Biochemist: What are we starting from?

Structural biologist: A nanobody against the molybdopterin synthase sulfur carrier subunit from Bacillaceae, with each chain numbered sequentially. All structures and changes in binding here are computed predictions, unconfirmed by measurement.

Biochemist: The target's sequence is: MNRILFFAGLKEQIGEGEWSFDAAGLTVEDLKETVRQEFGVEQVMTSMTAVNEEFAQKETIVKEGDTIAFIPPVSGG

The starting nanobody's is: QVQLVESGGGLVQAGGSLRLSCAASGFTVSSRIMYWYRQAPGKEREWVAAISASSGGTEYADSVKGRFTISRDNAKNTVYLQMNSLKPEDTAVYYCYVYIGGEYWGQGTQVTVSA

Modelled complex:
């Protein structure tokens, strides 16, 4: 199980700042697509990604227990 | 108690440089991603730069890449933003930010870049 954190405008669009989801085995890119489809938010696709407080590439594979943060380029405010 | 205090803002000519400081207390700056945001009058607060926790990796908004550098001094528990080749478009209040059990913002420091 993973903690997925949404910052700034993503948090506002989604209506919550945190989502529990089993993303183990997905790449960051796959997880972004999952979030986009689940919540209808395009901004996640251009968001910076951190895994356990370190920046992650789109090819990084999420592991069990990882915390993933999506940080959009613009704060919604 | 988590606190962030920015300093180093001021008035500077286009093409000039400033270094902003964010002194942190209540946590260790190397334990969390530290962020700089800015807000120009009438605009949304926007992300500028970030420095990762232990590795010290950095990321920048496209509008500042190659001109701004985020860094930190762990001994002083302080994060910096070196701003070079400043443009009038960089005029804003600059905020230090951390997420650690909640959102924490500094009070902001004004940067004004004259043409």
């Amino acid at each position: 199980m993973n903690r997925i954190l949404f910052f700034a405008g993503l948090k506002e669009q989604i209506g919550e700042g945190e989502w529990s989801f089993d993303a183990a085995g997905l790449t960051v890119e796959d997880l972004k697509e999952t979030v986009r489809q689940e919540f209808g938010v395009e901004q996640v696709m251009t968001s910076m990604t951190a895994v356990n407080e370190e920046f992650a590439q789109k090819e990084t594979i999420v592991k069990e227990g990882d915390t993933i943060a999506f940080i959009p380029p613009v704060s919604g405010g | 108690q988590v606190q962030l205090v920015e300093s180093g803002g001021g008035l500077v000519q286009a093409g000039g440089s400033l270094r902003l400081s964010c002194a942190a207390s209540g946590f260790t700056v190397s334990s969390r991603i530290m962020y700089w945001y800015r807000q120009a009058p009438g605009k949304e607060r926007e992300w500028v730069a970030a420095i990762s926790a232990s590795s010290g990796g950095t990321e920048y908004a496209d509008s500042v890449k190659g001109r701004f550098t985020i860094s930190r001094d762990n001994a002083k528990n302080t994060v910096y933003l070196q701003m070079n080749s400043l443009k009038p478009e960089d005029t804003a209040v600059y905020y230090c930010y951390v997420y650690i059990g909640g959102e924490y913002w500094g009070q902001g420091t004004q940067v004004t870049v004259s043409a």

How does it sit?

Structural biologist: CDR1 and CDR2 wrap around a target loop containing Glu53, Glu54 and Phe55, with the binder's Ser52, Ser54 and Ser55 hydrogen-bonding to Glu54. Binder Tyr35 and Tyr99 lie on hydrophobic target strands, which carry Leu5, Phe7 and Ile71. The framework makes backbone hydrogen bonds to Pro73 and Ser75 in the target's tail.

Biochemist: What about methionine in place of Ile51 and tyrosine in place of Gly57, both in CDR2?

Structural biologist: Predicted binding is weaker. Both original residues only graze the target's Phe55, and the variant has no reliable pose, so its contacts cannot tell us why.

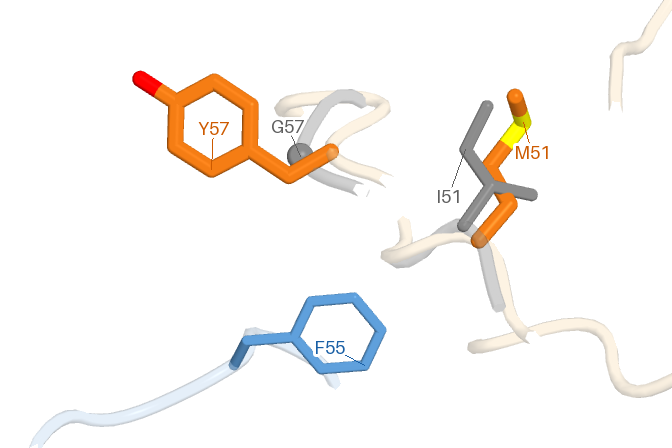
Tyrosine for Gly57 and methionine for Ile51 near target Phe55, with old side chains gray, new ones orange and target residues blue. Dashes in these pictures mark polar contacts in a single prediction; the text counts only contacts that most of the models share.

Biochemist: And leucine in place of Gly57, with aspartate in place of Tyr99 in CDR3?

Structural biologist: This is predicted to diminish binding, and the pose is uncertain. Tyr99 rests on the target's Leu5 and Phe7, where a small charged group plausibly fits poorly, though the leucine may contribute.

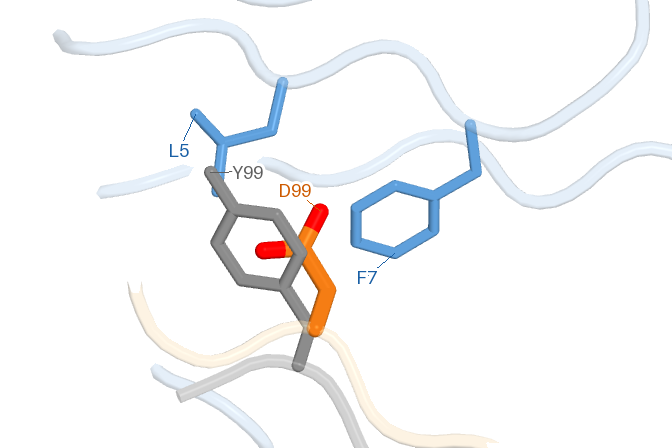
Aspartate for Tyr99, with target Leu5 and Phe7.

Biochemist: What does phenylalanine in place of Tyr97 do in CDR3?

Structural biologist: The modelled interface improves, and this becomes the running best. Tyrosine scarcely reaches the target's Phe7, whereas phenylalanine packs against it, so dropping the hydroxyl seems to suit this nonpolar spot. Binder Trp47 also gains contact with target Ile71, and Tyr99 a hydrogen bond to target Glu18.

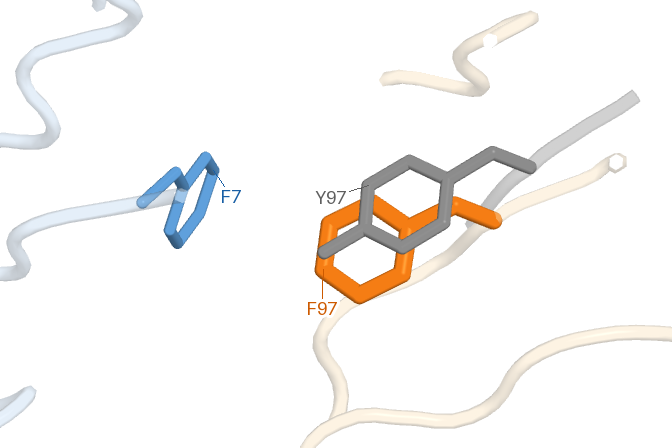
Phenylalanine for Tyr97, with target Phe7.

Biochemist: Suppose CDR1 takes leucine in place of Arg32 and lysine in place of Tyr35, alongside isoleucine in place of Ser55 and lysine in place of Tyr99?

Structural biologist: Predicted binding is much weaker, with no dependable pose. Both tyrosines covered the hydrophobic patch around target Phe7, where burying lysines is probably costly. The variant also gives up the Ser55 hydroxyl and the arginine beside target Glu53, so the blame cannot be assigned.

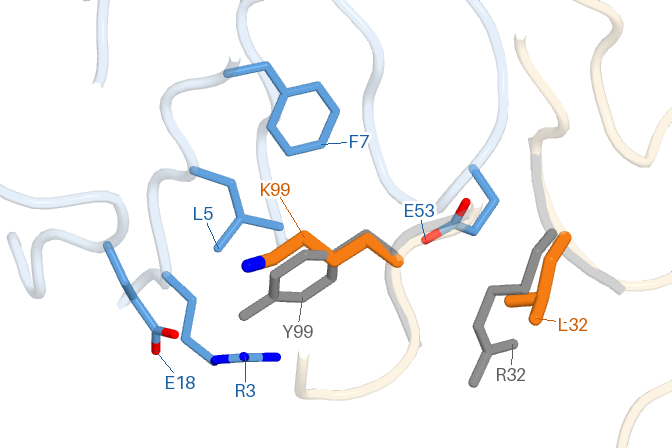
Lysine for Tyr99 and leucine for Arg32, laid onto the earlier design's pose, with target Arg3, Leu5, Phe7, Glu18 and Glu53.

Biochemist: How about asparagine in place of Ser31 in CDR1, leucine in place of Ile51, glycine in place of Ser52 and serine in place of Gly57?

Structural biologist: The modelled interface deteriorates. Ser52 hydrogen-bonds to target Glu54 and nestles against Phe55, while glycine merely brushes that loop. This is the likeliest cause, since the other three positions stay peripheral. A new salt bridge from Arg32 to target Glu53 does not compensate.

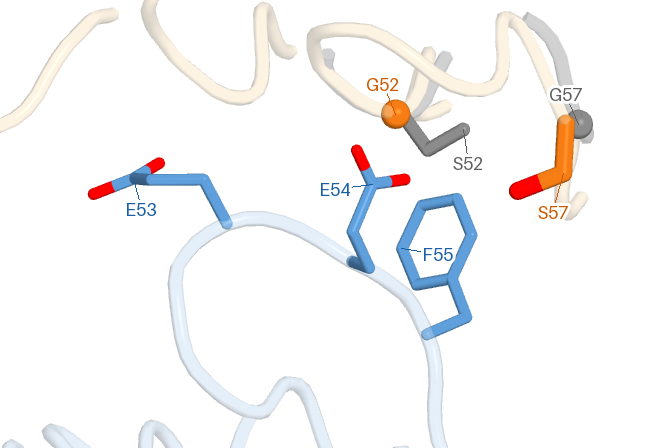
Glycine for Ser52 and serine for Gly57, with target Glu53, Glu54 and Phe55.

Biochemist: What of histidine in place of Arg32, serine in place of Ala53, aspartate in place of Tyr99 and leucine in place of Ile100?

Structural biologist: These are predicted to diminish binding sharply, and no trustworthy pose emerges. Arg32 and Ala53 lay against target Glu53, while Ile100 had no stable contact. Aspartate again replaces the ring over target Leu5 and Phe7, which makes it a suspect, though it never appears alone.

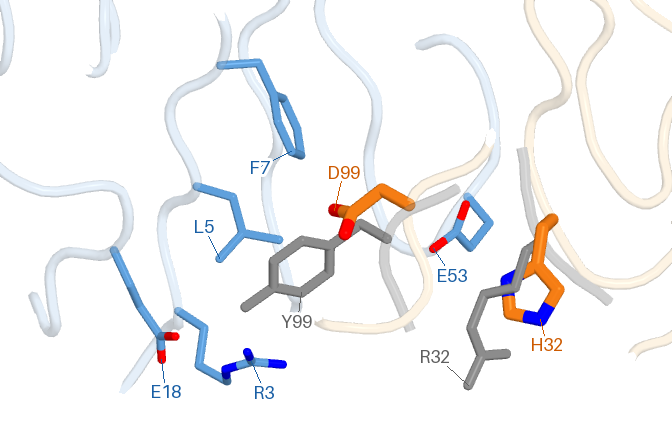
Aspartate for Tyr99 and histidine for Arg32, with target Arg3, Leu5, Phe7, Glu18 and Glu53.

Biochemist: And serine in place of Gly57 by itself?

Structural biologist: Predicted binding is essentially unchanged. Serine makes closer contact with target Phe55 than glycine does, but apparently too little to matter. The running best keeps glycine.

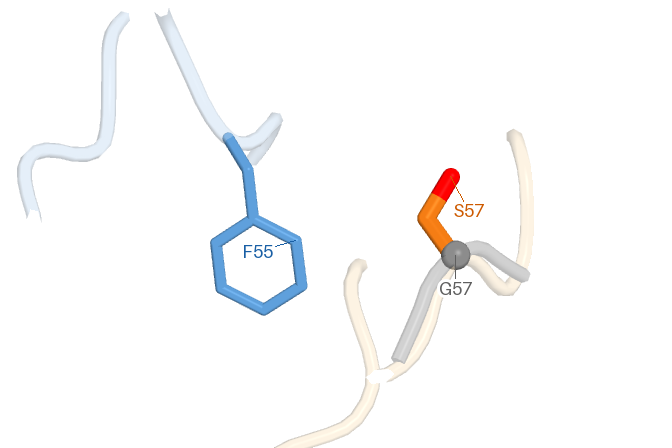
Serine for Gly57, with target Phe55.

Biochemist: What if isoleucine in place of Tyr35 accompanies serine in place of Gly57?

Structural biologist: Predicted binding is stronger, and both changes carry forward. Serine alone was neutral, which points to isoleucine. It contacts target Phe7 and Ile71 as tyrosine did, but its compact nonpolar shape may seat better. Binder Trp47 regains its backbone bond to target Pro73 while leaving Ile71. Binder Glu103 trades a salt bridge with target Lys11 for a bond to the Ala8 backbone, and Tyr99 releases target Glu18.

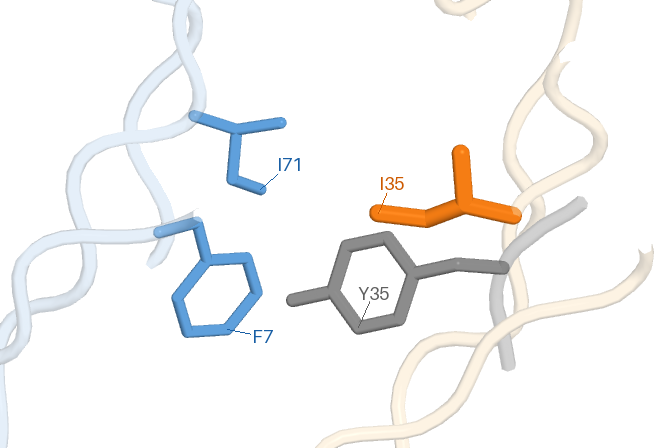
Isoleucine for Tyr35, with target Phe7 and Ile71.

Biochemist: What happens with threonine in place of Ser52?

Structural biologist: The modelled interface deteriorates. The hydrogen bond to target Glu54 survives, but binder Ile33 loses its packing on target Phe55, and Ala53 its packing on target Glu53. Although Ser57 moves closer to Phe55, the extra methyl seems to crowd a snug site.

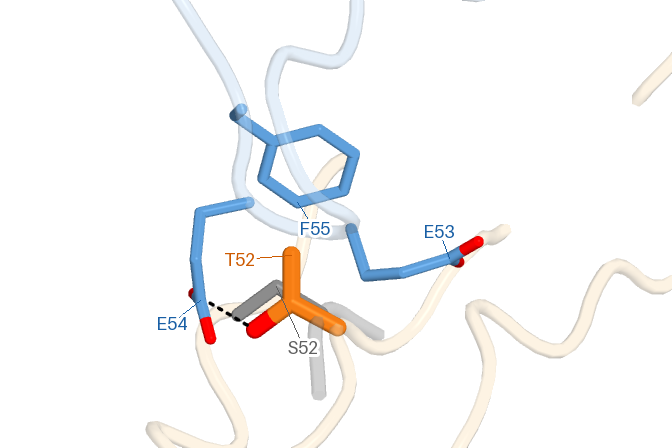
Threonine for Ser52, with target Glu53, Glu54 and Phe55.

Biochemist: And threonine in place of Ile33 in CDR1, with valine in place of Ala50 in CDR2?

Structural biologist: Predicted binding is far weaker, and the binder finds no convincing pose. Both original side chains press on target Phe55. Threonine may be too polar there, or valine too bulky; this pair cannot distinguish the two.

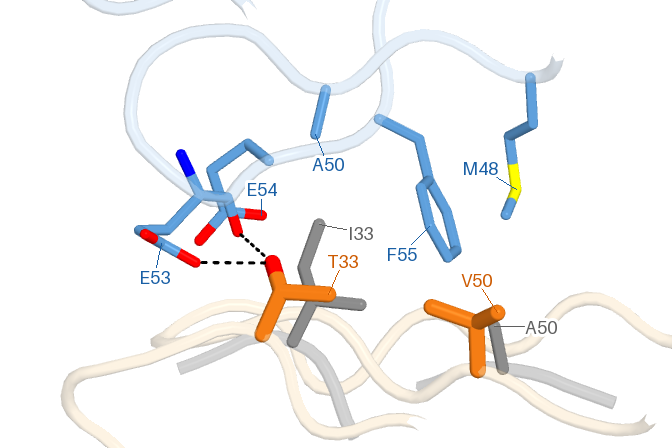
Threonine for Ile33 and valine for Ala50, with target Met48, Ala50, Glu53, Glu54 and Phe55.

Biochemist: How does the binder fare with histidine in place of Arg32, aspartate in place of Ser52, serine in place of Ala53 and tyrosine in place of Ser57?

Structural biologist: The combination is predicted to diminish binding. Histidine forfeits the arginine's salt bridge to target Glu53, and Asp52 puts a negative charge beside target Glu54. Ser53 adds hydrogen bonds, but the poorer charge match probably outweighs them. Tyr57 hardly engages the target.

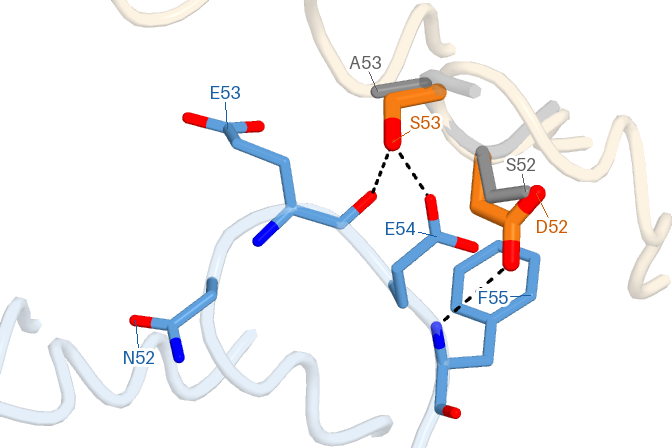
Aspartate for Ser52 and serine for Ala53, with target Asn52, Glu53, Glu54 and Phe55.

Biochemist: What about leucine in place of Ile35 and arginine in place of Ser55?

Structural biologist: The modelled interface holds about level, so neither is kept. Leucine retains target Phe7 but loses Ile71. Arginine keeps the backbone bond to target Glu54 and lies against it instead of making the serine's side-chain bond. Both may be tolerated, or their effects may cancel.

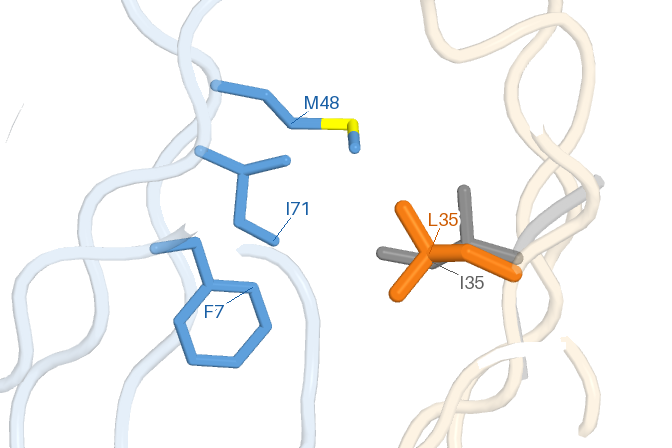
Leucine for Ile35, with target Phe7, Met48 and Ile71.

Biochemist: And valine in place of Ile33, with tyrosine in place of Ile35?

Structural biologist: Predicted binding is weaker. Both positions keep their partners, but the framework's backbone bonds to target Pro73 and Ser75 disappear, and binder Glu103 returns to target Lys11. The larger tyrosine may shift the binder off the tail, consistent with the earlier predicted gain from isoleucine.

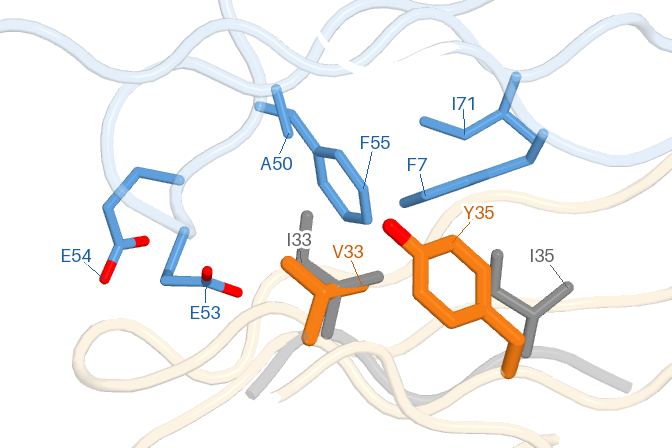
Valine for Ile33 and tyrosine for Ile35, with target Phe7, Ala50, Glu53, Glu54, Phe55 and Ile71.

Biochemist: What comes of glutamate in place of Ser54 and histidine in place of Tyr99?

Structural biologist: They are predicted to boost binding, and both join the running best. Binder position 54 still bonds to target Glu54 through its backbone, which may be why an acid is tolerated. Histidine keeps a ring on target Leu5 and Phe7. With the contacts unchanged, the gain is unexplained.

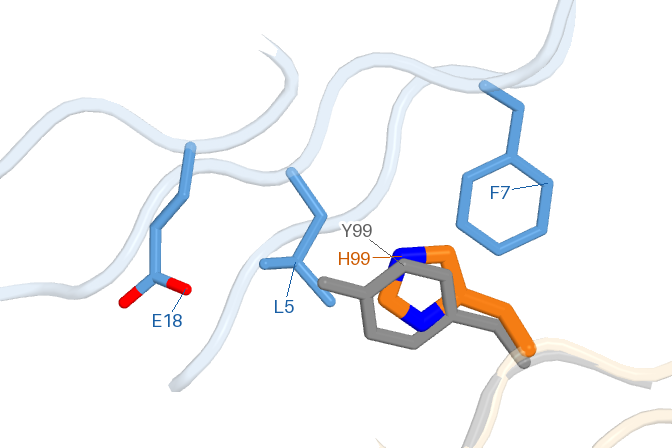
Histidine for Tyr99, with target Leu5, Phe7 and Glu18.

Biochemist: And asparagine in place of Ser31 with valine in place of Ile33?

Structural biologist: Predicted binding stays much the same, and the running best stands. Position 31 remains at the fringe of target Glu53. Valine preserves the backbone bond to Glu53 and the packing on Glu53 and Phe55, so a smaller branched hydrophobe appears sufficient.

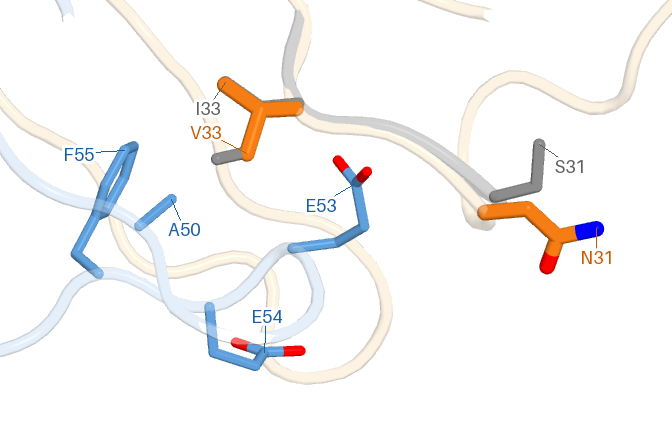
Valine for Ile33 and asparagine for Ser31, with target Ala50, Glu53, Glu54 and Phe55.

Biochemist: What about tyrosine in place of Ser31, methionine in place of Ser52, arginine in place of Ser55 and tyrosine in place of Glu59?

Structural biologist: The modelled interface deteriorates badly, leaving no credible pose. Methionine cannot supply the Ser52 hydroxyl that bonds to target Glu54, and probably overfills that site. Replacing Glu59, which lay across target Met48 and Phe55, could also contribute.

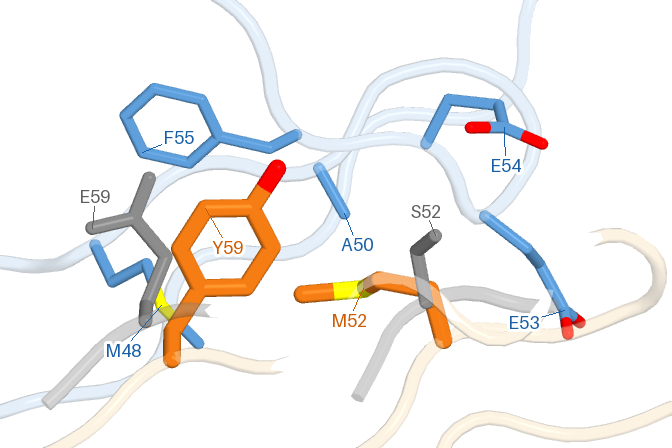
Methionine for Ser52 and tyrosine for Glu59, with target Met48, Ala50, Glu53, Glu54 and Phe55.

Biochemist: And asparagine in place of Ser31, valine in place of Ile33, tryptophan in place of Phe97 and valine in place of Ile100?

Structural biologist: Predicted binding is stronger, and all four are kept. The first two were neutral together and position 100 has no lasting contact, so tryptophan's broader ring on target Phe7 is the likely, though unisolated, cause. Binder Glu103 now packs against Phe7, Ala50 against target Met48 and Arg45 against target Ser75. Meanwhile, binder Ile35 leaves Phe7 and His99 leaves Leu5.

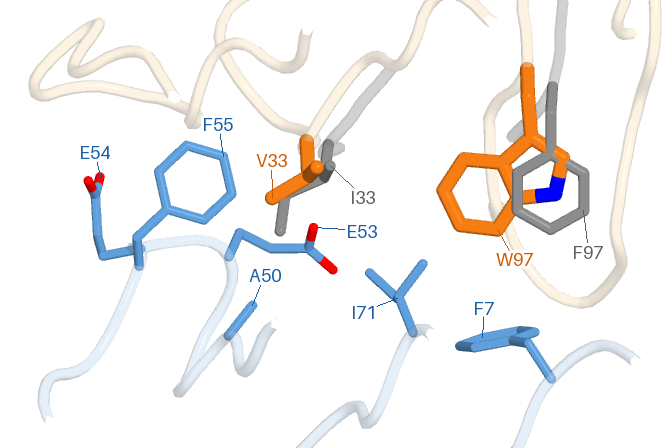
Valine for Ile33 and tryptophan for Phe97, with target Phe7, Ala50, Glu53, Glu54, Phe55 and Ile71.

Biochemist: Which design is best overall?

Structural biologist: That last variant, which has a confidently modelled interface and far stronger predicted binding than the start. Its sequence is: QVQLVESGGGLVQAGGSLRLSCAASGFTVSNRVMIWYRQAPGKEREWVAAISAESGSTEYADSVKGRFTISRDNAKNTVYLQMNSLKPEDTAVYYCWVHVGGEYWGQGTQVTVSA

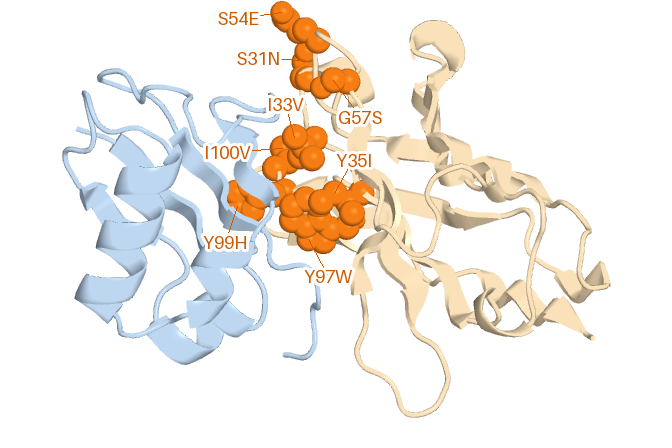
The final complex, with the target pale blue, the binder pale orange and side chains differing from the start as orange spheres.

Biochemist: So what does this target want from a binder?

Structural biologist: Around the target's Phe7 and Ile71, the predictions favor tryptophan or phenylalanine at binder position 97, an aliphatic residue such as isoleucine at 35, and a ring such as histidine at 99. At the target's Glu53 to Phe55 loop, they favor serine at binder position 52, isoleucine or valine at 33, and keeping Arg32, Ala50 and Glu59, although those three were only changed in combinations. Backbone bonds complete the interface, from binder positions 33 and 53 to 55 onto that loop, and from Arg45 and Trp47 onto the tail.

The predictions argue against replacing Ser52, even with threonine, and against restoring tyrosine at 35 or 97. More tentatively, since the evidence comes from combined changes, they disfavor lysine or aspartate over the hydrophobic strands, bulky residues at 57, and added polarity or bulk where positions 33 and 50 meet target Phe55.